# Reviewing a minibinder against a DUF6093 family protein

The most distinctive residue of this site is a phenylalanine near the end of the target chain, on a strand beside a helix lined with greasy side chains. The target is a DUF6093 family protein from Actinomycetes, and the sequence used may be one domain of it. The binder is a 65-residue minibinder.

Target sequence: MRPNLAVLRSAIGPMLTEQGTVKRQTGQYEQDPDTGLEEPIYATTYTGPMLVRPEDRSMRVADIGGSSYTVLRFDVTLPADADALVGDRLTVTSCPGDPTLVGETLRLIDVPRDAWQVARFAVAERI

Starting design: HTLRIHEALQRGARVTVYFEDEDGEHVAIFDLAREEMRTTTRNPGTIRTLRQLFNIVVEPWRLNQ

A model of the two together, with the target as the first chain:
């Protein structure tokens, strides 16, 4: 018998309006033949819909003019079955409400684990 | 940090969420009409996750008004 989580599931799905990728270091490195530097190898663990929003800092009074500070952290919501862990690199590939986020790379810094989750609720920071 | 949601029940503009975190069993109440969330947990990580969930749940309610 499934737990009664329908109210949460029905609210979350439509709100995943962004698209992006999550990538994880494999632990292996390869040398860049042009620079000679060792670079980490990443593997994609998730591609698809997501919700990416600036962290809610409602106690801060935003400066008039709307852009007086740099957003450092983001609330990220992923589907419940998305493969995501702390340390993974997230790239936003589509963000209709804020095109300036497209192409941004973030790092997941908090990802709760649960057996009955309706989504993955994470926090990310700008790299 | 660990969060397990056991059940979520809606009655009108109120959603009650029963869950467990590292500190034990708790409840959160999402008052959608007032756009307020209250919870018995004191765990800051859990509160942050609940706020993310609350913000997601309240948006469809507001749009359906």
């Amino acid at each position: 018998m499934r737990p009664n989580l329908a109210v949460l599931r029905s609210a979350i799905g439509p709100m995943l309006t962004e698209q992006g990728t999550v990538k994880r270091q494999t632990g292996q490195y390869e040398q860049d033949p042009d620079t000679g530097l060792e670079e980490p190898i990443y593997a994609t663990t998730y591609t698809g819909p997501m919700l990416v929003r600036p962290e809610d800092r409602s106690m801060r009074v935003a400066d008039i003019g709307g852009s007086s500070y740099t957003v450092l952290r983001f609330d990220v919501t992923l589907p419940a079955d998305a493969d995501a862990l702390v340390g993974d690199r997230l790239t936003v590939t589509s963000c209709p409400g804020d095109p300036t986020l497209v192409g941004e790379t973030l790092r997941l810094i908090d990802v709760p684990r649960d057996a009955w989750q309706v989504a993955r609720f994470a926090v990310a920071e700008r790299i | 940090h660990t969060l397990r949601i056991h059940e979520a029940l809606q009655r009108g503009a109120r959603v009650t969420v029963y869950f467990e975190d590292e500190d034990g069993e708790h409840v959160a109440i999402f008052d959608l009409a007032r756009e307020e969330m209250r919870t018995t947990t004191r765990n800051p990580g859990t509160i942050r996750t609940l706020r993310q969930l609350f913000n997601i749940v309240v948006e469809p309610w507001r749009l359906n008004q």

The phenylalanine is Phe121. In the starting design, the binder's helix covered it with Thr49, Gln52, Leu53 and Ile56. Ile56 also reached target residues Ile12, Met15, Leu51 and Thr77. Alongside, the binder's first strand lay near the target's first helix, where binder Ala8 paired backbone to backbone with target Asn4.

Everything said here about structure and binding was computed, not measured. Each variant was compared with the working design and replaced it only if predicted to bind better.

## Q52K

This variant changed Gln52, on the binder's helix, to lysine, and it was predicted to bind worse. Gln52 had rested on target Asp75 and Phe121, and its side chain hydrogen-bonded to the backbone of Ala122. The lysine could not be placed reliably. A likely reason is that a charged amine replaced a neutral amide beside an aromatic ring.

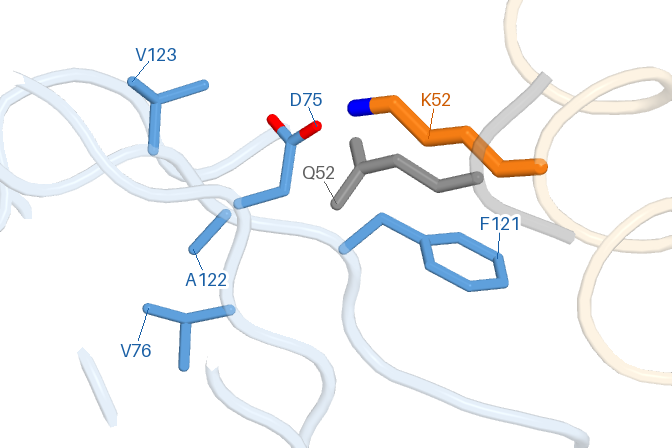
Q52K, with the old side chain in gray, the new one in orange and target residues in blue, including Asp75, Phe121 and Ala122. Each close-up shows one of several predicted models, with close polar atoms joined by dashes; the discussion ignores those that don't recur across predictions.

## R4V, A8V and R48Q

Three changes came together: Arg4 and Ala8 on the first strand became valine, and Arg48 on the helix became glutamine. The variant was computed to be unfavorable. Arg4 had only grazed target Asp114, Ala8 had paired with Asn4 and touched Leu8, and Arg48 had lain against Val123. None of the new side chains had a dependable position. Two positive charges were lost and one small residue grew, but the result cannot be divided among them.

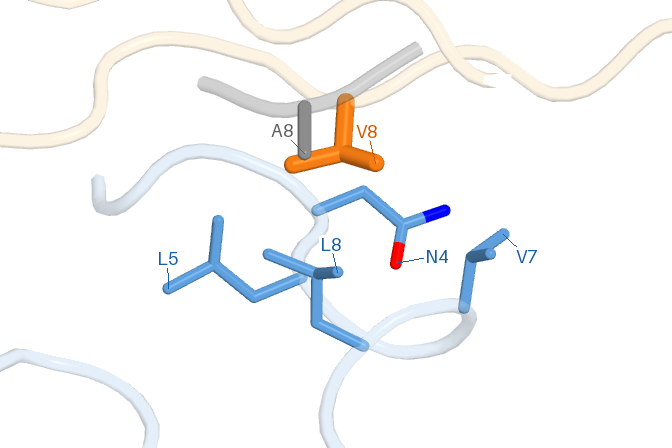
A8V, shown with target residues Asn4, Leu5, Val7 and Leu8.

## L3V, L53D and I56M

Here Leu3 in the N-terminal loop became valine, while Leu53 and Ile56 on the helix became aspartate and methionine. The variant was predicted to bind worse. Leu3 had made only slight contact with target Asp114, but Leu53 had covered Leu8 and Phe121, and Ile56 had sat among five target residues. The new contacts were too uncertain to read. A charge placed against Leu8 and Phe121 probably hurt, though the other two changes may have contributed.

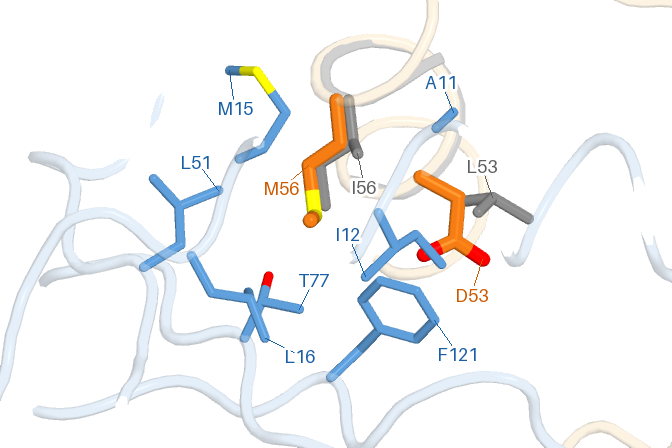
I56M and L53D laid onto the earlier design's pose, with target residues including Ile12, Met15 and Phe121.

## L3E, R4H and E59L

This variant changed Leu3 to glutamate, Arg4 to histidine and, on the helix, Glu59 to leucine. It was computed to be unfavorable. Residues 3 and 4 had both skimmed target Asp114, while Glu59 had lain against Met15. No trustworthy arrangement emerged for the replacements. An acid near Asp114 would be expected to meet like charge, but the three effects were not separated.

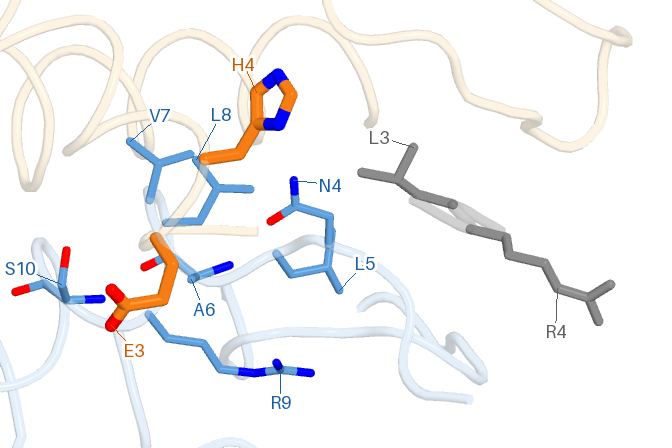
L3E and R4H laid onto the earlier design's pose, near target residues Asn4 to Ser10.

## R48K

Changing Arg48 to lysine, alone this time, gave a variant that was predicted to bind worse. The arginine had packed against target Val123, and the lysine's position was unclear. Since lysine is also positive, charge alone apparently did not satisfy this position; the larger arginine head group may matter.

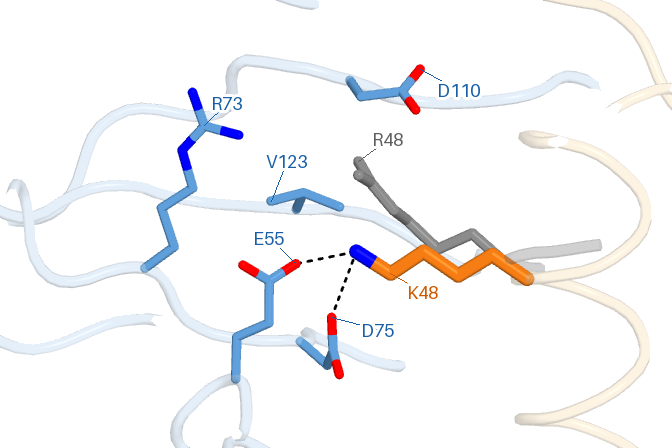
R48K, shown with target residues Glu55, Arg73, Asp75, Asp110 and Val123.

## L53Q

Leu53 became glutamine, and the variant was computed to be unfavorable. The leucine had covered target Leu8 and Phe121; what the glutamine touched could not be settled. A polar amide is probably a poor substitute for a greasy side chain against those two neighbors.

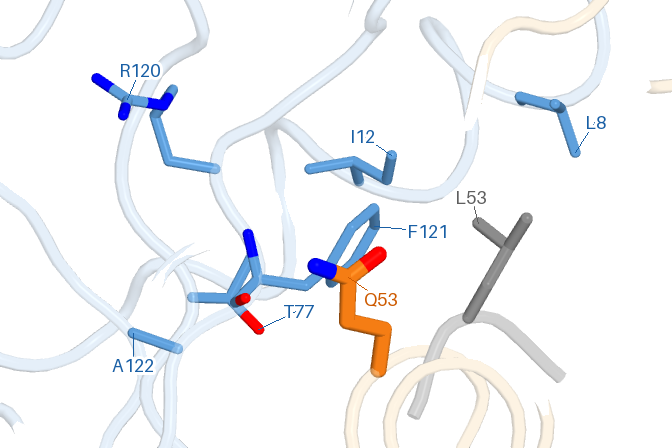
L53Q laid onto the earlier design's pose, with target residues including Leu8, Ile12 and Phe121.

## Q10W

Gln10, on the first strand, became tryptophan, and predicted binding was about unchanged. The glutamine had touched only target Val7. The tryptophan kept that contact and added Leu8 and Ala11. Elsewhere, however, binder Ile5 lost its contact with Leu8, and Ala8 lost its backbone pairing with Asn4. The large aromatic's gains were probably offset by these losses. The working design kept Gln10.

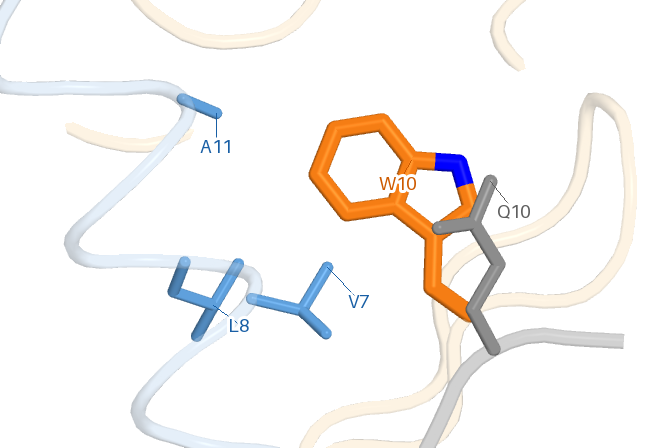
Q10W, shown with target residues Val7, Leu8 and Ala11.

## T2P

Thr2, in the N-terminal loop, became proline, and the variant was predicted to bind worse. The threonine had scarcely met target Asp114, so there was little contact to lose, and the proline's own contacts were unresolved. Proline's rigidity may have disturbed the loop, but the contacts do not show this.

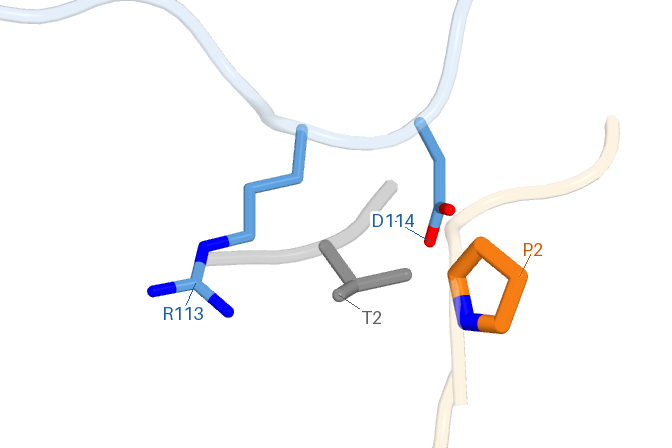
T2P, shown with target residues Arg113 and Asp114.

## V57Y

Val57, on the helix, became tyrosine, and the variant was computed to be unfavorable. The valine had only brushed target Leu8 and Ala11. The tyrosine had no reliable placement, perhaps because its bulky ring was too large for the space.

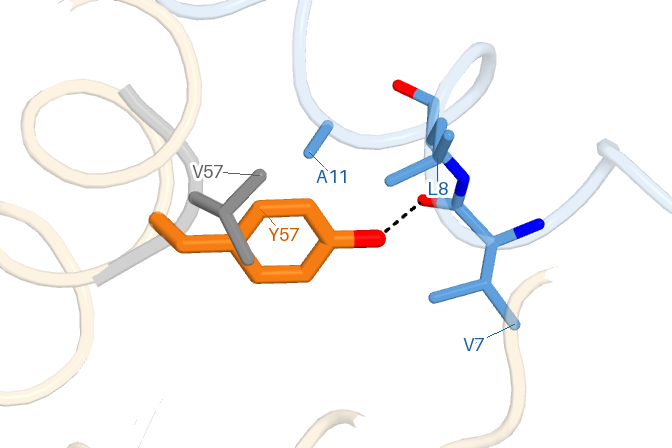
V57Y, shown with target residues Val7, Leu8 and Ala11.

## L53I

Leu53 became isoleucine, and the variant was predicted to bind worse. Both side chains are greasy and equal in size, so polarity cannot be the explanation. The isoleucine's contacts with the target were left undetermined, but the different branching may have fitted less well where leucine had met Leu8 and Phe121.

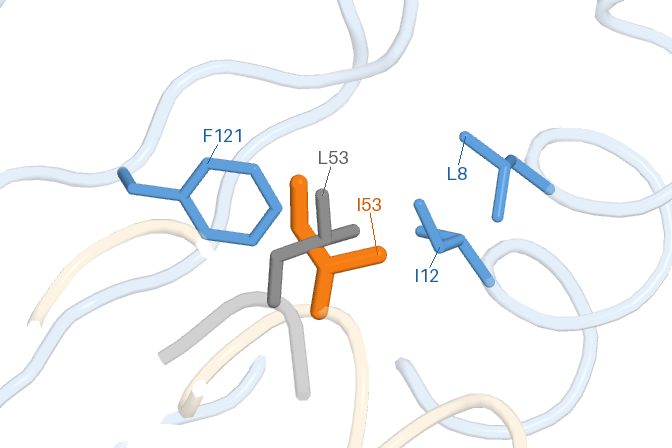
L53I, shown with target residues Leu8, Ile12 and Phe121.

## H6F, R48L and L53E

His6 on the first strand became phenylalanine, Arg48 became leucine and Leu53 became glutamate. Together they were computed to be unfavorable. His6 had lightly touched target Pro3 and Leu5, Arg48 had lain on Val123, and Leu53 on Leu8 and Phe121. The variant's contacts could not be trusted. Putting an acid at position 53 is a plausible cause, but not an isolated one.

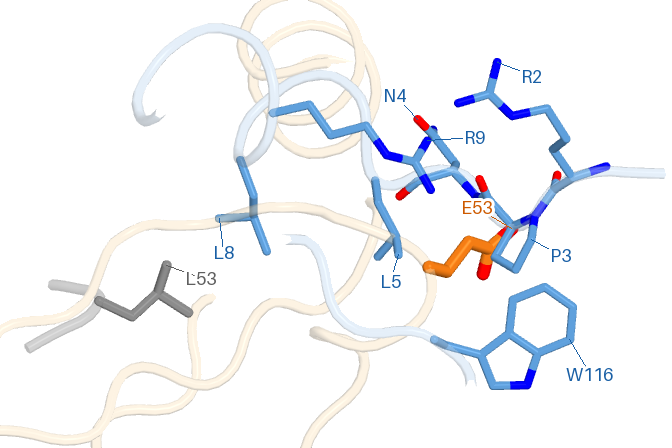
L53E laid onto the earlier design's pose, with target residues including Asn4, Leu8 and Trp116.

## L3Y

Leu3 became tyrosine, and the variant was predicted to bind better, so it became the working design. Where leucine had scarcely met target Asp114, tyrosine packed on Pro112 and Asp114, hydrogen-bonded to Asp114 and paired through its backbone with Arg113. Binder His1 also gained a backbone pairing with Arg113. Tyrosine's combination of an aromatic ring and a polar hydroxyl probably suited this mixed surface.

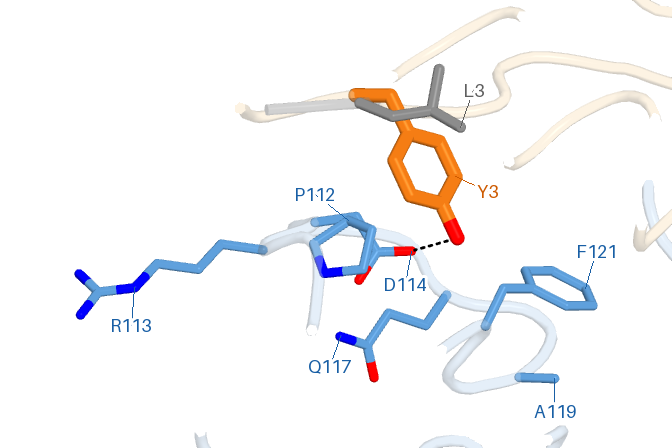
L3Y, shown with target residues including Pro112, Arg113 and Asp114.

## R4L

With Tyr3 in place, Arg4 became leucine, and the variant was computed to be unfavorable. The arginine had packed on target Ala115 and Trp116; the leucine merely grazed Gln117. The shorter, uncharged side chain probably gave up useful reach.

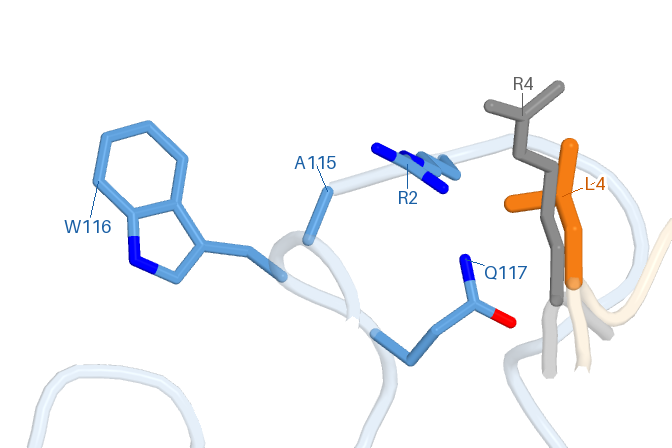
R4L, shown with target residues Arg2, Ala115, Trp116 and Gln117.

## Y3L, V15I and P60N

Tyr3 returned to leucine, Val15 on the second strand became isoleucine, and Pro60 on the helix became asparagine. The variant was predicted to bind far better and became the working design. Leu3 now packed on target Trp116, replacing tyrosine's contacts with Pro112, Arg113 and Asp114. Ile15 packed on Val7, which valine had only brushed, and Asn60 reached Ala11 and Met15, where proline had made no steady contact. Binder Val57 and Leu63 also gained contacts, with Ala11 and Met15 respectively, while His1 lost Pro112 and Arg113, and Ile5 lost Leu8. The larger isoleucine may have helped, but the gain belongs to the set.

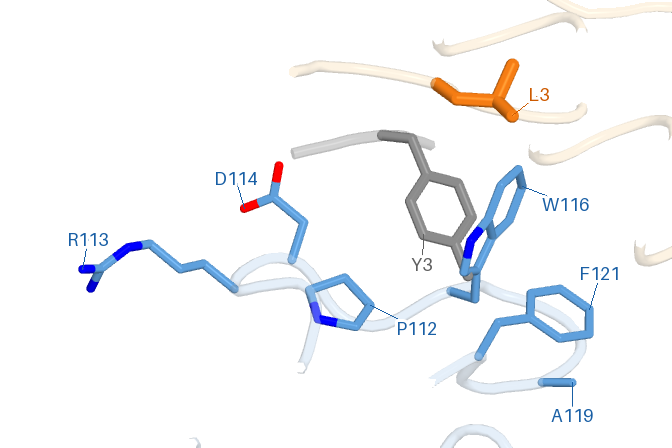
Y3L, shown with target residues including Pro112, Asp114 and Trp116.

## R4K

Arg4 became lysine, with predicted binding about the same, so arginine stayed. Both side chains only skimmed target Gln117, and binder Ile5 regained contact with Leu8. Keeping the positive charge probably made this a mild change.

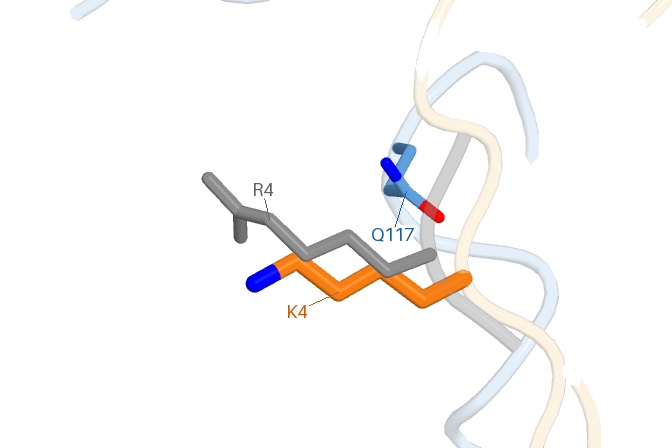
R4K, shown with target residue Gln117.

## A8N

Ala8 became asparagine, and the variant was predicted to bind worse. Its backbone pairing with target Asn4 survived, its side chain added a hydrogen bond to Asn4's backbone, and it packed on Leu5 as well as Leu8. His1, Val17 and Gln52 of the binder also gained contacts, while Ile5 lost a backbone hydrogen bond to Gln117. On balance, these contacts do not explain the poorer prediction.

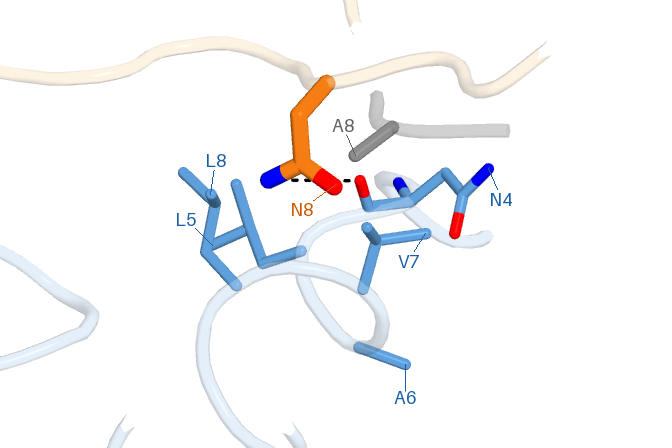
A8N, shown with target residues Asn4 to Leu8.

## L63K

Leu63, near the end of the binder's helix, became lysine, and predicted binding was essentially level. Both side chains packed on target Met15, and Ile5 again touched Leu8. Lysine's long carbon chain may have stood in for leucine here. The working design kept Leu63.

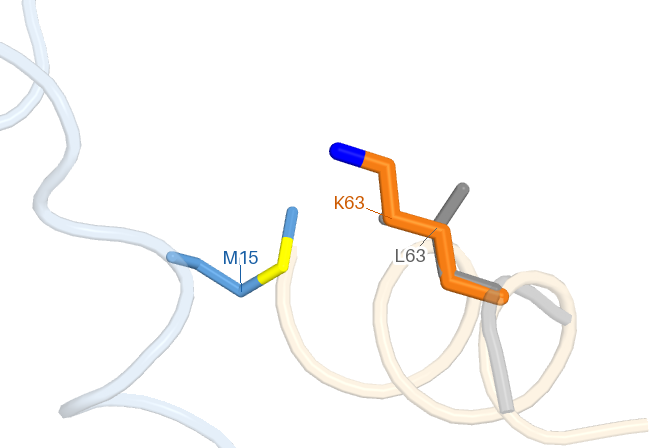
L63K, shown with target residue Met15.

## V57L

Val57 became leucine, and the variant was predicted to bind better, becoming the working design. Valine had packed on target Ala11; leucine packed on Leu8 instead. Binder His1, Ile5 and Gln52 gained contacts with Pro112, Leu8 and Asp75, while Ile5 lost its backbone hydrogen bond to Gln117 and Ile15 lost Val7. A modest increase in greasy bulk probably suited Leu8.

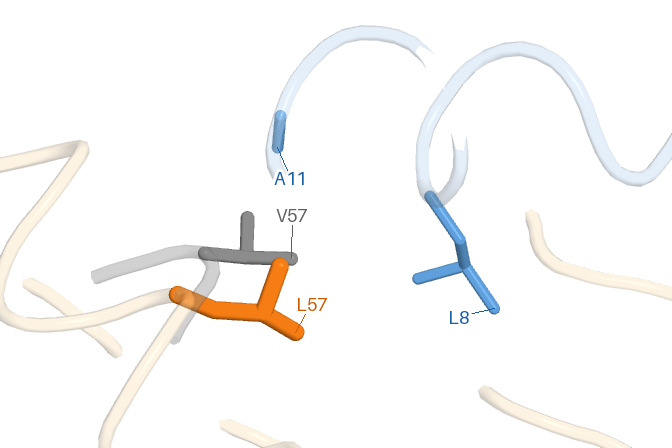
V57L, shown with target residues Leu8 and Ala11.

## I56L

Ile56 became leucine, and the variant was computed to be far less favorable. Isoleucine had touched target Ile12, Met15, Leu51, Thr77 and Phe121; leucine kept only Phe121. His1, Ile5 and Gln52 also lost contacts, though Ile5 recovered its hydrogen bond to Gln117. With size and greasiness matched, side-chain shape is the likely difference.

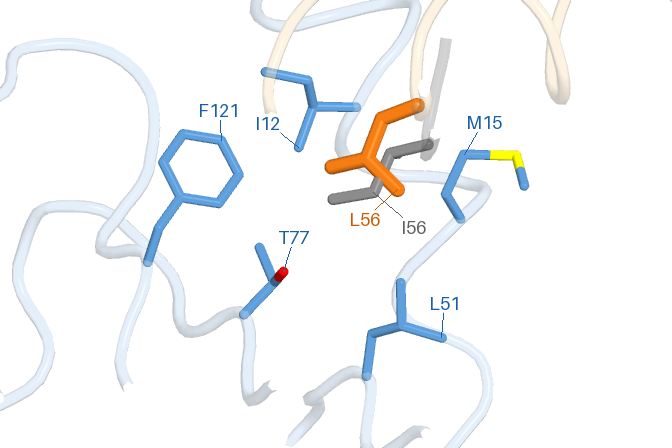
I56L, shown with target residues Ile12, Met15, Leu51, Thr77 and Phe121.

## The resulting design

The best design was therefore the V57L variant. It differed from the start by V15I, V57L and P60N, and was predicted to bind far better.

Final design: HTLRIHEALQRGARITVYFEDEDGEHVAIFDLAREEMRTTTRNPGTIRTLRQLFNILVENWRLNQ

Its modelled interface was confident. Arg48 formed a salt bridge with target Asp110, despite lying near Arg60, and Glu59 formed one with Arg53. Asn60's side chain hydrogen-bonded to the backbone of Ala11.

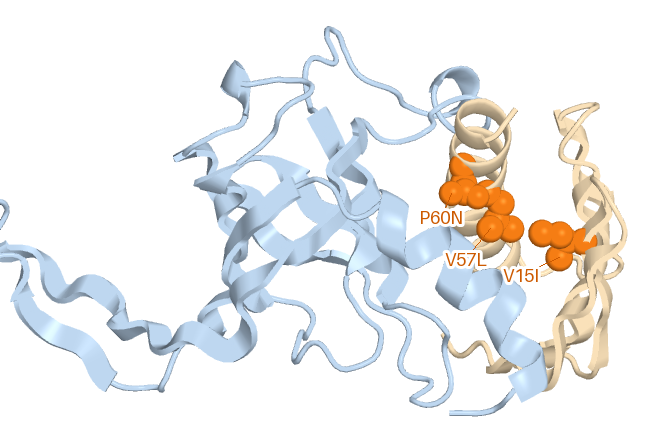
The whole final complex, with the target in pale blue, the binder in pale orange and the side chains that differ from the start as orange spheres.

## What this target wants from a binder

The predictions favor a greasy helix face against Phe121 and the target's first helix. Position 56 wants isoleucine: leucine was much worse, and methionine appeared only in a poor combination. Position 53 wants leucine; isoleucine and glutamine each scored worse alone, and acids appeared only in poor combinations. Position 57 favors leucine over valine, while tyrosine was unfavorable.

Around that core, the predictions favor glutamine over lysine at 52 and arginine over lysine at 48. On the first strand, position 8 is best left as small alanine, and position 4 seems to need a long, positive side chain, since lysine matched arginine but leucine did not. Positions 10 and 63 tolerated the single changes tried.

Some questions remain open. Isoleucine at 15 and asparagine at 60 arrived together, so their separate worth is unknown. Tyrosine at 3 helped the starting design but was not tested alongside them. The clearest things to avoid are polar or reshaped side chains at 53, a reshaped one at 56, and proline at 2.